Refining an antibody against KhpA

The starting design was an antibody Fv directed at the RNA-binding protein KhpA from Rubrobacter xylanophilus. All structures and binding effects described here were computed, not measured.

Target: MLRVLVRPLVERPEEVEVSGREEGSRVRLTLRVAEEDMGRVIGRQGRTINAIRKVVKAASVRLGKRVNVEVPD

Starting design: VH: QVQLKESGPGILQPSQTLSLTCSFSGFSEDDDYLRVSWIRQPSGKGLEWLAHIEDYGPDRYNPSLKSRLKISKDTSNNQVFLKITSVDTADTATYYCVQRRGRYWGQGTSVTVSS VL: DIVLTQSPGSLAVSLGQRATISCRASESVREGSYNDLHWYQQKPGQPPKLLIYRASRRASGIPDRFSGSGSRTDFTLTINPVEADDVATYYCQQTLEYPYTFGAGTKLEIK

Co-folded model of the target and the binder:
């Protein structure tokens, strides 16, 4: 789901990568995009990425997992 | 056009609290998000990451100094702050604020903790 | 903590030749297809300047003679050809795991 939400927002959708790691009852999703696309994904004051997190969280509730989305450098 | 500038006290005595300010400007509307790190460098030595603050995640601290560090922001004035409590001579260094994965660095502010 | 070991500690290279600087990580800095390993140049009295990010991508405004390679634990910065303006200390950094860490640096000189 995360990849599908992000690809329309960026100039280089081919560079969008999502990786996951299960850490007990938690899942850490790492979102990586081209450097020039970081501002598009994060949005002003983080508003876009936080909206994405809410959608991902809502989708993950049925799986019984807590999902954290990280956007590293 | 992007500018970062650190300010601090210059000289402190041991046990005092070091307060640092990073002032920034020149970011475009499409690139207006916050991710600021503090990194220090003792004279003639390597680089040490201390903390970062961002619009889209939790504050993060170097665990070796975590109980002594507090990072905060004032978005309306485009400033980020770092406090280091109970300083010692080992905290003597140049302190840098850094944005955008190290794409932008301030010139640094020198801090000396003298006994 | 992920320890980054740079080698050599210093090197001297003739103008126009190739310089090769190594950074080895104590643990893999790869997640997915990305390596969170970056290279900086620092001249005396100046802050560090980003050269290479994610192991192999040149930062904006960095000339083609700087290149990065490697994966997981073994990384290389190559400067070819070396120019006089390249006299500096070079650092690698990882940003996969907190705390973020730097290598101890490699000083490049022209002989």
């Amino acid at each position: 789901m995360l990849r599908v939400l992000v690809r329309p927002l960026v100039e280089r959708p081919e560079e969008v990568e999502v990786s996951g790691r299960e850490e007990g009852s938690r899942v850490r999703l790492t979102l990586r995009v081209a450097e020039e696309d970081m501002g598009r994904v994060i949005g002003r004051q983080g508003r876009t990425i936080n909206a994405i997190r809410k959608v991902v969280k809502a989708a993950s509730v049925r799986l019984g997992k807590r999902v954290n989305v990280e956007v590293p450098d | 056009q992007v500018q970062l500038k650190e300010s601090g006290p210059g000289i402190l005595q041991p046990s005092q609290t070091l307060s640092l300010t990073c002032s920034f400007s020149g970011f475009s509307e499409d690139d207006d998000y916050l991710r600021v790190s503090w990194i220090r460098q003792p004279s003639g030595k390597g680089l040490e990451w201390l903390a970062h603050i961002e619009d889209y995640g939790p504050d993060r601290y170097n665990p070796s100094l975590k109980s002594r560090l507090k990072i905060s922001k004032d978005t309306s004035n485009n400033q980020v702050f770092l406090k280091i409590t109970s300083v010692d001579t080992a905290d003597t260094a140049t302190y840098y604020c850094v944005q955008r994965r190290g794409r932008y660095w301030g010139q640094g502010t020198s801090v000396t903790v003298s006994s | 903590d992920i320890v980054l070991t740079q080698s050599p500690g210093s090197l001297a290279v003739s103008l126009g030749q190739r310089a090769t600087i190594s950074c080895r990580a104590s643990e893999s800095v790869r997640e997915g297809s990305y390596n969170d390993l970056h290279w900086y140049q620092q001249k005396p009295g100046q802050p560090p300047k980003l050269l290479i990010y994610r192991a192999s991508r040149r930062a904006s405004g960095i000339p083609d003679r700087f290149s990065g390679s490697g994966s997981r634990t073994d990384f290389t910065l190559t400067i070819n050809p070396v120019e006089a303006d390249d006299v500096a200390t070079y650092y690698c950094q990882q940003t996969l795991e907190y705390p973020y860490t730097f290598g101890a640096g490699t000083k490049l000189e022209i002989k």

Numbering is sequential along each chain, and antibody residues are marked heavy or light. Heavy Tyr33 and Tyr56 covered a hydrophobic patch on the target's helices, formed by Met38, Gly39, Ile42 and Ile49. Heavy-chain arginines paired with target Glu35 and Asp73, while light CDR-L1 lay against the strand residues Glu17 and Arg32 of the target.

Round 1 combined heavy Tyr33Val and Gly57Asp, and the modelled interface deteriorated sharply. Valine shortened a side chain that had covered target Met38, Gly39 and Ile42, while aspartate added charge near target Arg53. No reliable pose emerged, leaving the cause unclear.

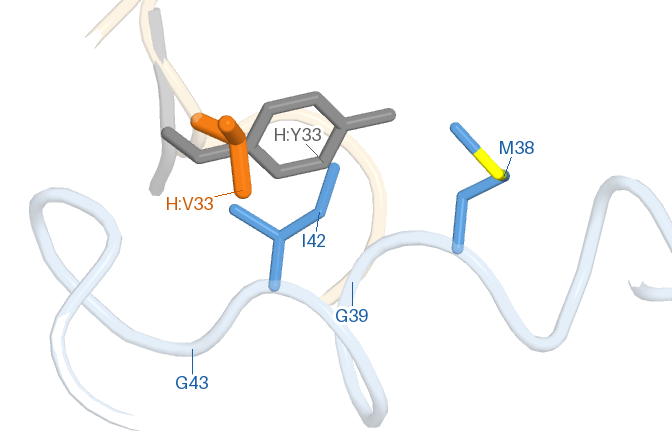
Heavy Tyr33Val overlaid on the earlier pose by target Met38, Gly39 and Ile42, with the old side chain gray, the new one orange and the target blue. In every panel, a dashed line is a polar contact in that particular model; only those that persist from model to model count as bonds in the text.

Round 2, heavy Tyr33Ser with light Tyr53Trp, was predicted to be very harmful. Small, polar serine may have served the hydrophobic patch poorly, and tryptophan added framework bulk near target Glu35, but the model could not place this variant with confidence.

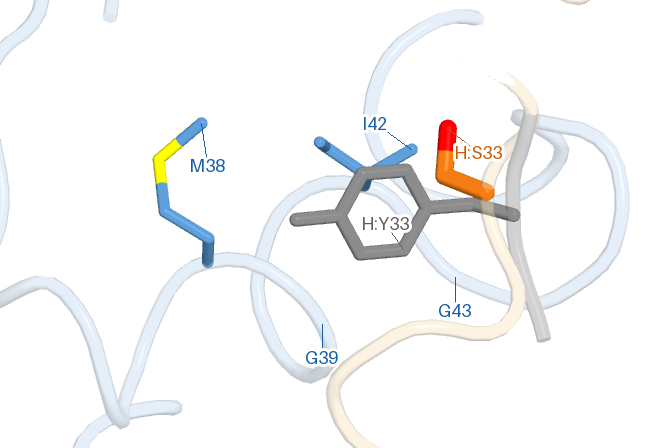
Heavy Tyr33Ser overlaid on the earlier pose by target Met38, Gly39 and Ile42.

With light Glu31Asp and Asp36Arg in round 3, the modelled interface deteriorated. Both original acids had formed salt bridges with target Arg32. Shortening one and reversing the other's charge plausibly spoiled that pairing, although the pose was uncertain.

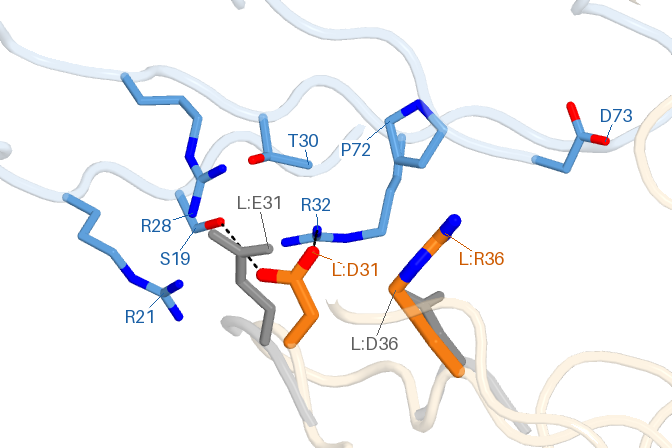
Light Glu31Asp and Asp36Arg near target Arg28, Thr30 and Arg32.

Round 4 introduced heavy Glu29Val and Val36Tyr with light Tyr34Phe and Asp36Ser, a set predicted to be harmless but no improvement. Phenylalanine lost a hydrogen bond to the target Glu15 backbone yet still rested on target Glu17 and Arg32. Serine replaced the salt bridge to that arginine with a hydrogen bond, valine gave up a salt bridge to target Arg44, and heavy position 36 stayed out of contact. These polar links seemed dispensable, but the starting design remained the current lead.

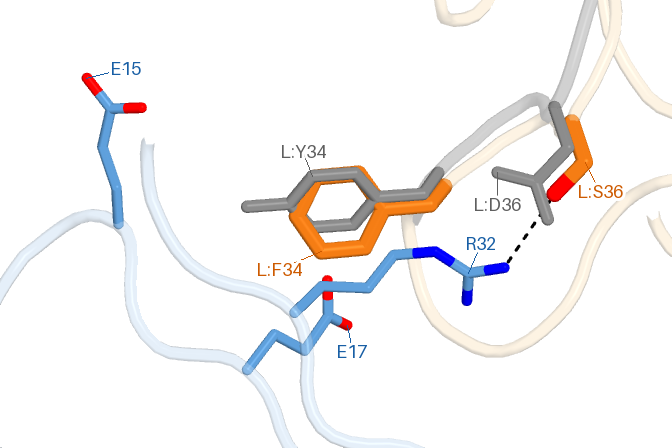
Light Tyr34Phe and Asp36Ser beside target Glu15, Glu17 and Arg32.

In round 5, heavy Asp55Glu, Tyr56Phe and Arg60Lys with light Gly32Ala were predicted to be harmful. The original heavy residues had touched target Gln45, the hydrophobic patch and Glu70, respectively, and the glycine had grazed target Glu17. Without a dependable pose, the cost of these conservative mutations went unexplained.

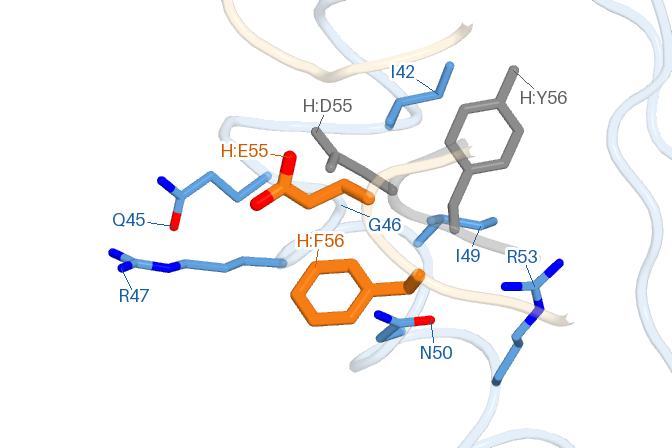
Heavy Tyr56Phe and Asp55Glu overlaid on the earlier pose by target Ile42, Gln45 and Ile49.

Round 6 paired heavy Tyr33Val with His52Lys, and the modelled interface improved greatly. Valine touched only target Ile42, but lysine formed a salt bridge with target Asp73, where histidine had made no lasting contact. Heavy Arg35 and Arg100 also gained salt bridges to target Glu35, though heavy Arg60 and Arg103 lost theirs to the target. Since the same valine had fared badly in round 1, its companion mutation evidently mattered. This variant became the current lead.

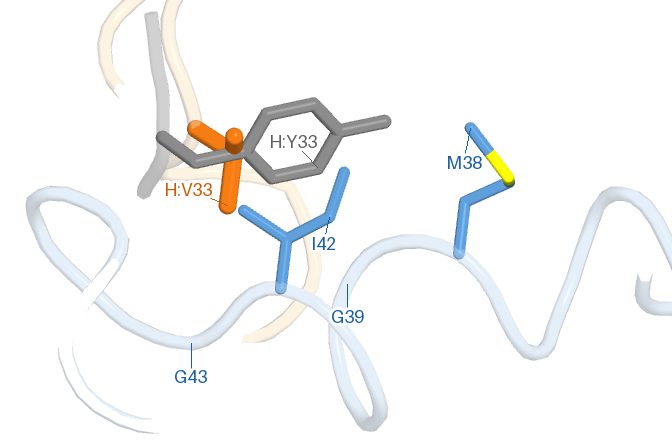
Heavy Tyr33Val beside target Met38, Gly39 and Ile42.

Heavy Asp32Gln, Val33Ile, Tyr56Trp and Gly57Asp, tried in round 7, were predicted to be helpful. Glutamine hydrogen-bonded to target Arg44, and isoleucine extended to target Gly39. Tryptophan spread beyond target Ile42 to Gly46 and Ile49, while aspartate formed a salt bridge with target Arg53. Broader hydrophobic cover edged by complementary charge probably contributed, and all four were carried forward.

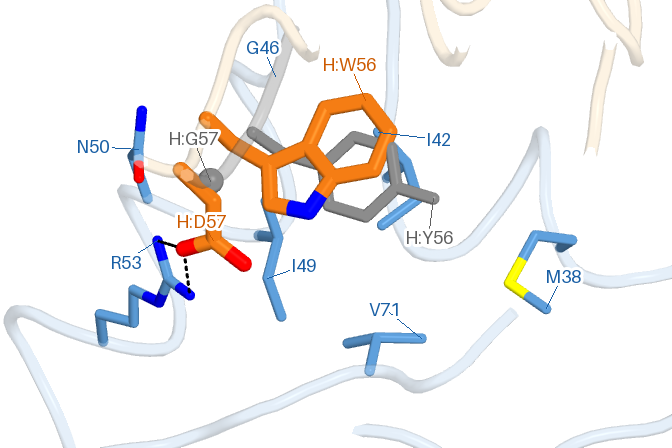
Heavy Tyr56Trp and Gly57Asp near target Ile42, Ile49 and Arg53.

The modelled interface deteriorated in round 8 with heavy Asp30Leu and light Tyr34Lys. Leucine lay against target Arg40 but could not keep the salt bridge. Lysine lost the tyrosine's contacts with target Glu15 and Glu17, suggesting that a flexible chain was a poor substitute for a flat ring.

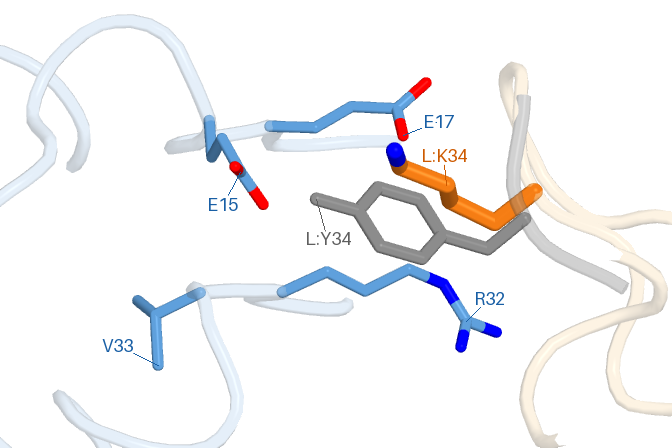
Light Tyr34Lys beside target Glu15, Glu17 and Arg32.

Round 9 brought heavy Arg35His and Asp55Trp with light Ser33His and Tyr34Trp, and was predicted to be very harmful. Both tryptophans touched more target residues, but the light histidine lost a hydrogen bond to target Glu17. Salt bridges from heavy positions 35 and 52 to target Asp73 both disappeared, a loss that extra aromatic surface apparently could not offset.

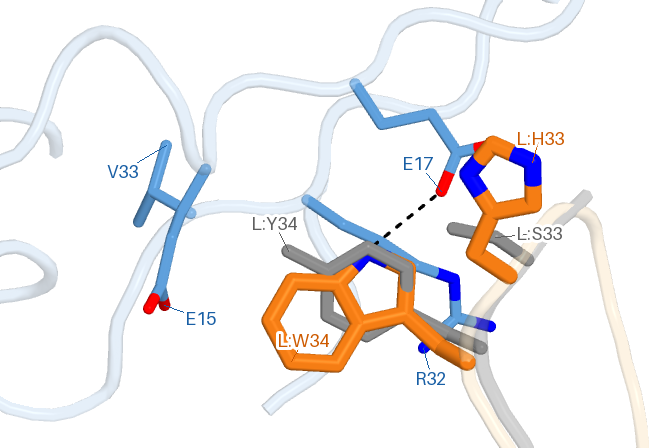
Light Tyr34Trp and Ser33His near target Glu15, Glu17 and Arg32.

For round 10, heavy Gln32Asp, Ile33Tyr and Trp56Tyr joined light Val29Leu, and the modelled interface deteriorated. The restored tyrosines still covered the patch, aspartate paired with target Arg44, and leucine made no steady contact. The explanation may lie with heavy Arg100, which lost its hold on target Glu35 and Met38.

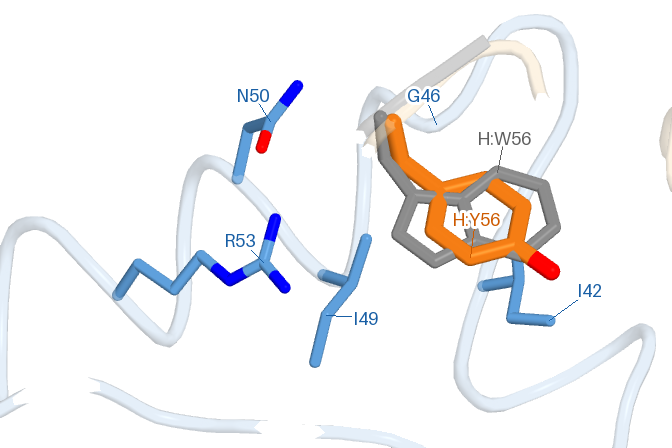
Heavy Trp56Tyr near target Ile42, Ile49 and Arg53.

Round 11 tested heavy Arg103Lys with light Gly32His, Ser33Asn and Tyr34Asp, which proved very harmful in the prediction. Lysine lost the salt bridge to target Glu35, and asparagine lost the hydrogen bonds to target Glu17, while histidine picked up target Ser19. Aspartate paired with target Arg32 but sat close to target Glu17, where like charges probably repelled.

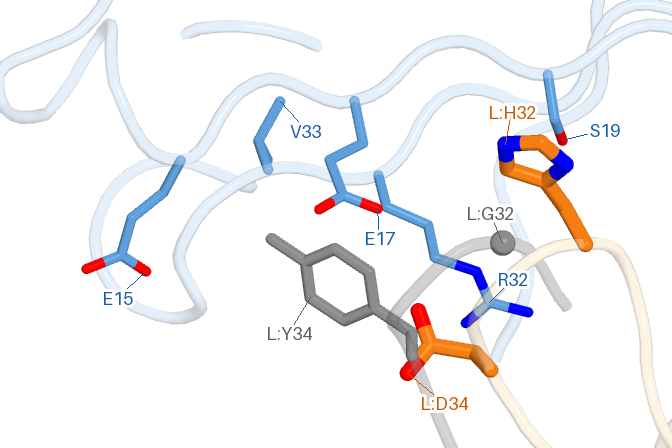
Light Tyr34Asp and Gly32His near target Glu17, Ser19 and Arg32.

Heavy Arg35Asp with light Tyr34Asp, Tyr53Gln and Tyr100Asp made up round 12, and the modelled interface deteriorated severely. Heavy Arg35 and light Tyr100 had both held target Asp73, and the other tyrosines had rested on target Glu17 and Glu35. Three new acids facing acidic surface probably caused repulsion, though no trustworthy pose confirmed this.

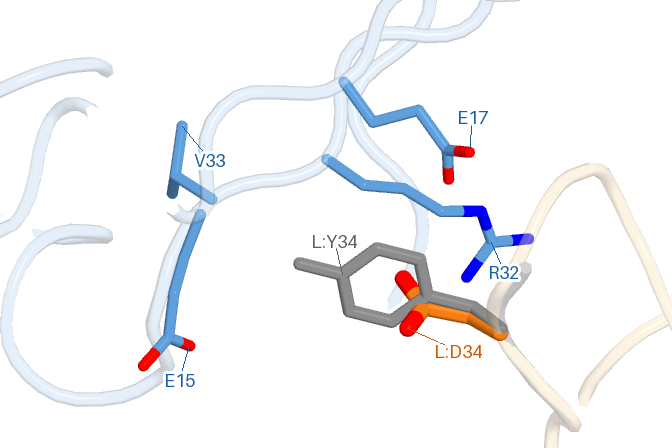
Light Tyr34Asp overlaid on the earlier pose by target Glu15, Glu17 and Arg32.

Round 13, heavy Ile33Val with Glu54Met, was predicted to be helpful. Valine kept target Gly39 and Ile42 and added Gly43. Methionine made no steady contact, but it removed a negative charge beside target Asp73, against which heavy Lys52 now also packed. Relieved repulsion was a plausible reason, though neither mutation was tested alone. Both entered the current lead.

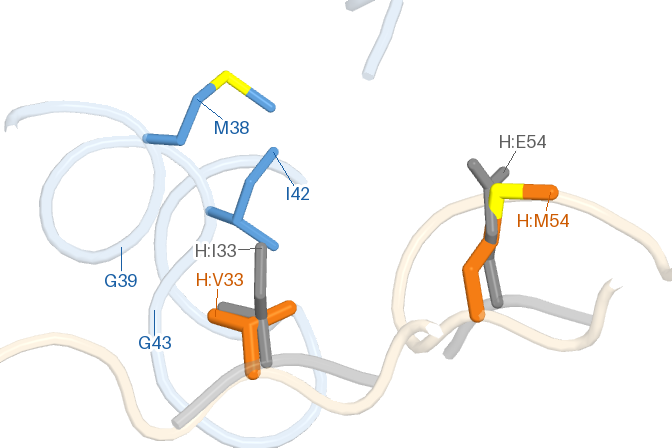
Heavy Ile33Val and Glu54Met, with target Gly39, Ile42 and Gly43.

Heavy Val33Tyr and Trp56Tyr in round 14 made the modelled interface deteriorate sharply. Tyrosine at heavy 33 traded target Gly43 for Met38. At heavy 56, the smaller ring lost tryptophan's contacts with target Met38 and Asp73 and its hydrogen bond to the target Val71 backbone. The patch seemed better served by one small and one large side chain.

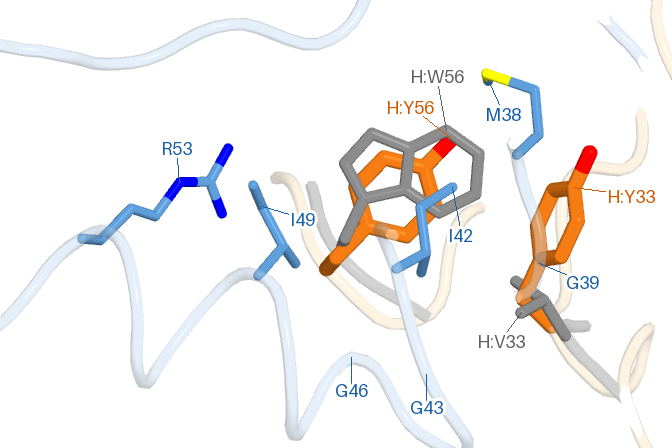
Heavy Trp56Tyr and Val33Tyr near target Met38, Ile42 and Ile49.

Round 15 combined heavy Asp31Thr, Asp55Leu and Trp56Tyr with light Tyr34Met, and was predicted to be very harmful. The antibody shifted on the target. Threonine and leucine lost target Gly39 and Gln45, respectively, tyrosine slid off target Ile49, and methionine retained only target Glu17. Heavy Arg35 also lost its salt bridge to target Asp73, so the damage was widely spread.

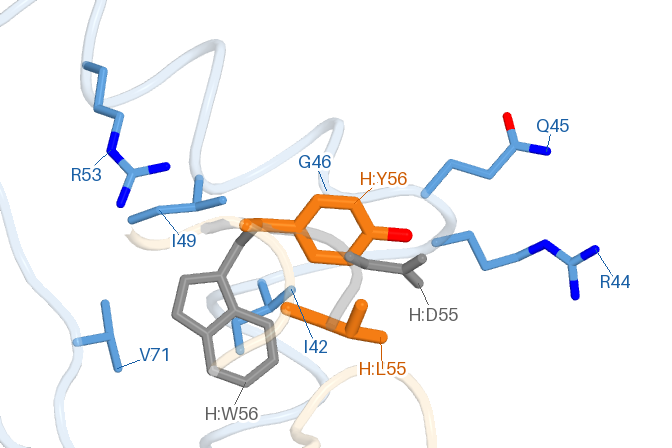
Heavy Trp56Tyr and Asp55Leu near target Ile42, Gln45 and Ile49.

In round 16, heavy Val33Thr and Asp57Gly with light Tyr53Arg and Thr95Gln were predicted to be highly harmful. Threonine, shaped like valine but polar, kept only target Ile42, and glycine forfeited the salt bridge to target Arg53. Arginine merely brushed target Glu35, where tyrosine had packed, and glutamine stayed marginal. Thinner contact around the patch probably contributed.

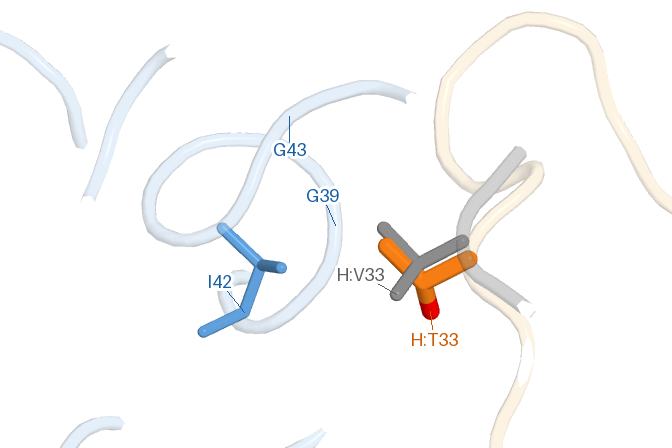
Heavy Val33Thr beside target Gly39, Ile42 and Gly43.

The best design was the lead from round 13, whose confidently modelled interface was predicted to be far better than the start. It carried heavy Asp32Gln, Tyr33Val, His52Lys, Glu54Met, Tyr56Trp and Gly57Asp, with an unchanged light chain.

Final design: VH: QVQLKESGPGILQPSQTLSLTCSFSGFSEDDQVLRVSWIRQPSGKGLEWLAKIMDWDPDRYNPSLKSRLKISKDTSNNQVFLKITSVDTADTATYYCVQRRGRYWGQGTSVTVSS VL: DIVLTQSPGSLAVSLGQRATISCRASESVREGSYNDLHWYQQKPGQPPKLLIYRASRRASGIPDRFSGSGSRTDFTLTINPVEADDVATYYCQQTLEYPYTFGAGTKLEIK

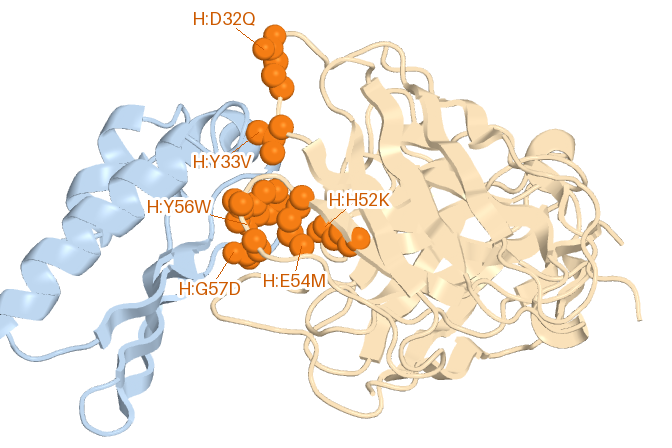
The final complex, with the target pale blue, the antibody pale orange and the changed side chains as orange spheres.

Although mutations were always tested in groups, the predictions favored a recognizable pattern. The target's helical patch suited a compact hydrophobic residue at heavy 33 together with tryptophan at heavy 56, flanked by aspartates at heavy 55 and 57 for target Gln45 and Arg53. Target Asp73 and Glu35 called for positive charge from heavy Arg35, Lys52, Arg101 and Arg103, with a neutral residue at heavy 54. The target's strands suited serine at light 33, tyrosine or phenylalanine at light 34, and glutamate at light 31 facing target Arg32. The combinations to avoid put acids near target Asp73 or Glu17, placed polar residues at heavy 33, or gave up the tryptophan at heavy 56.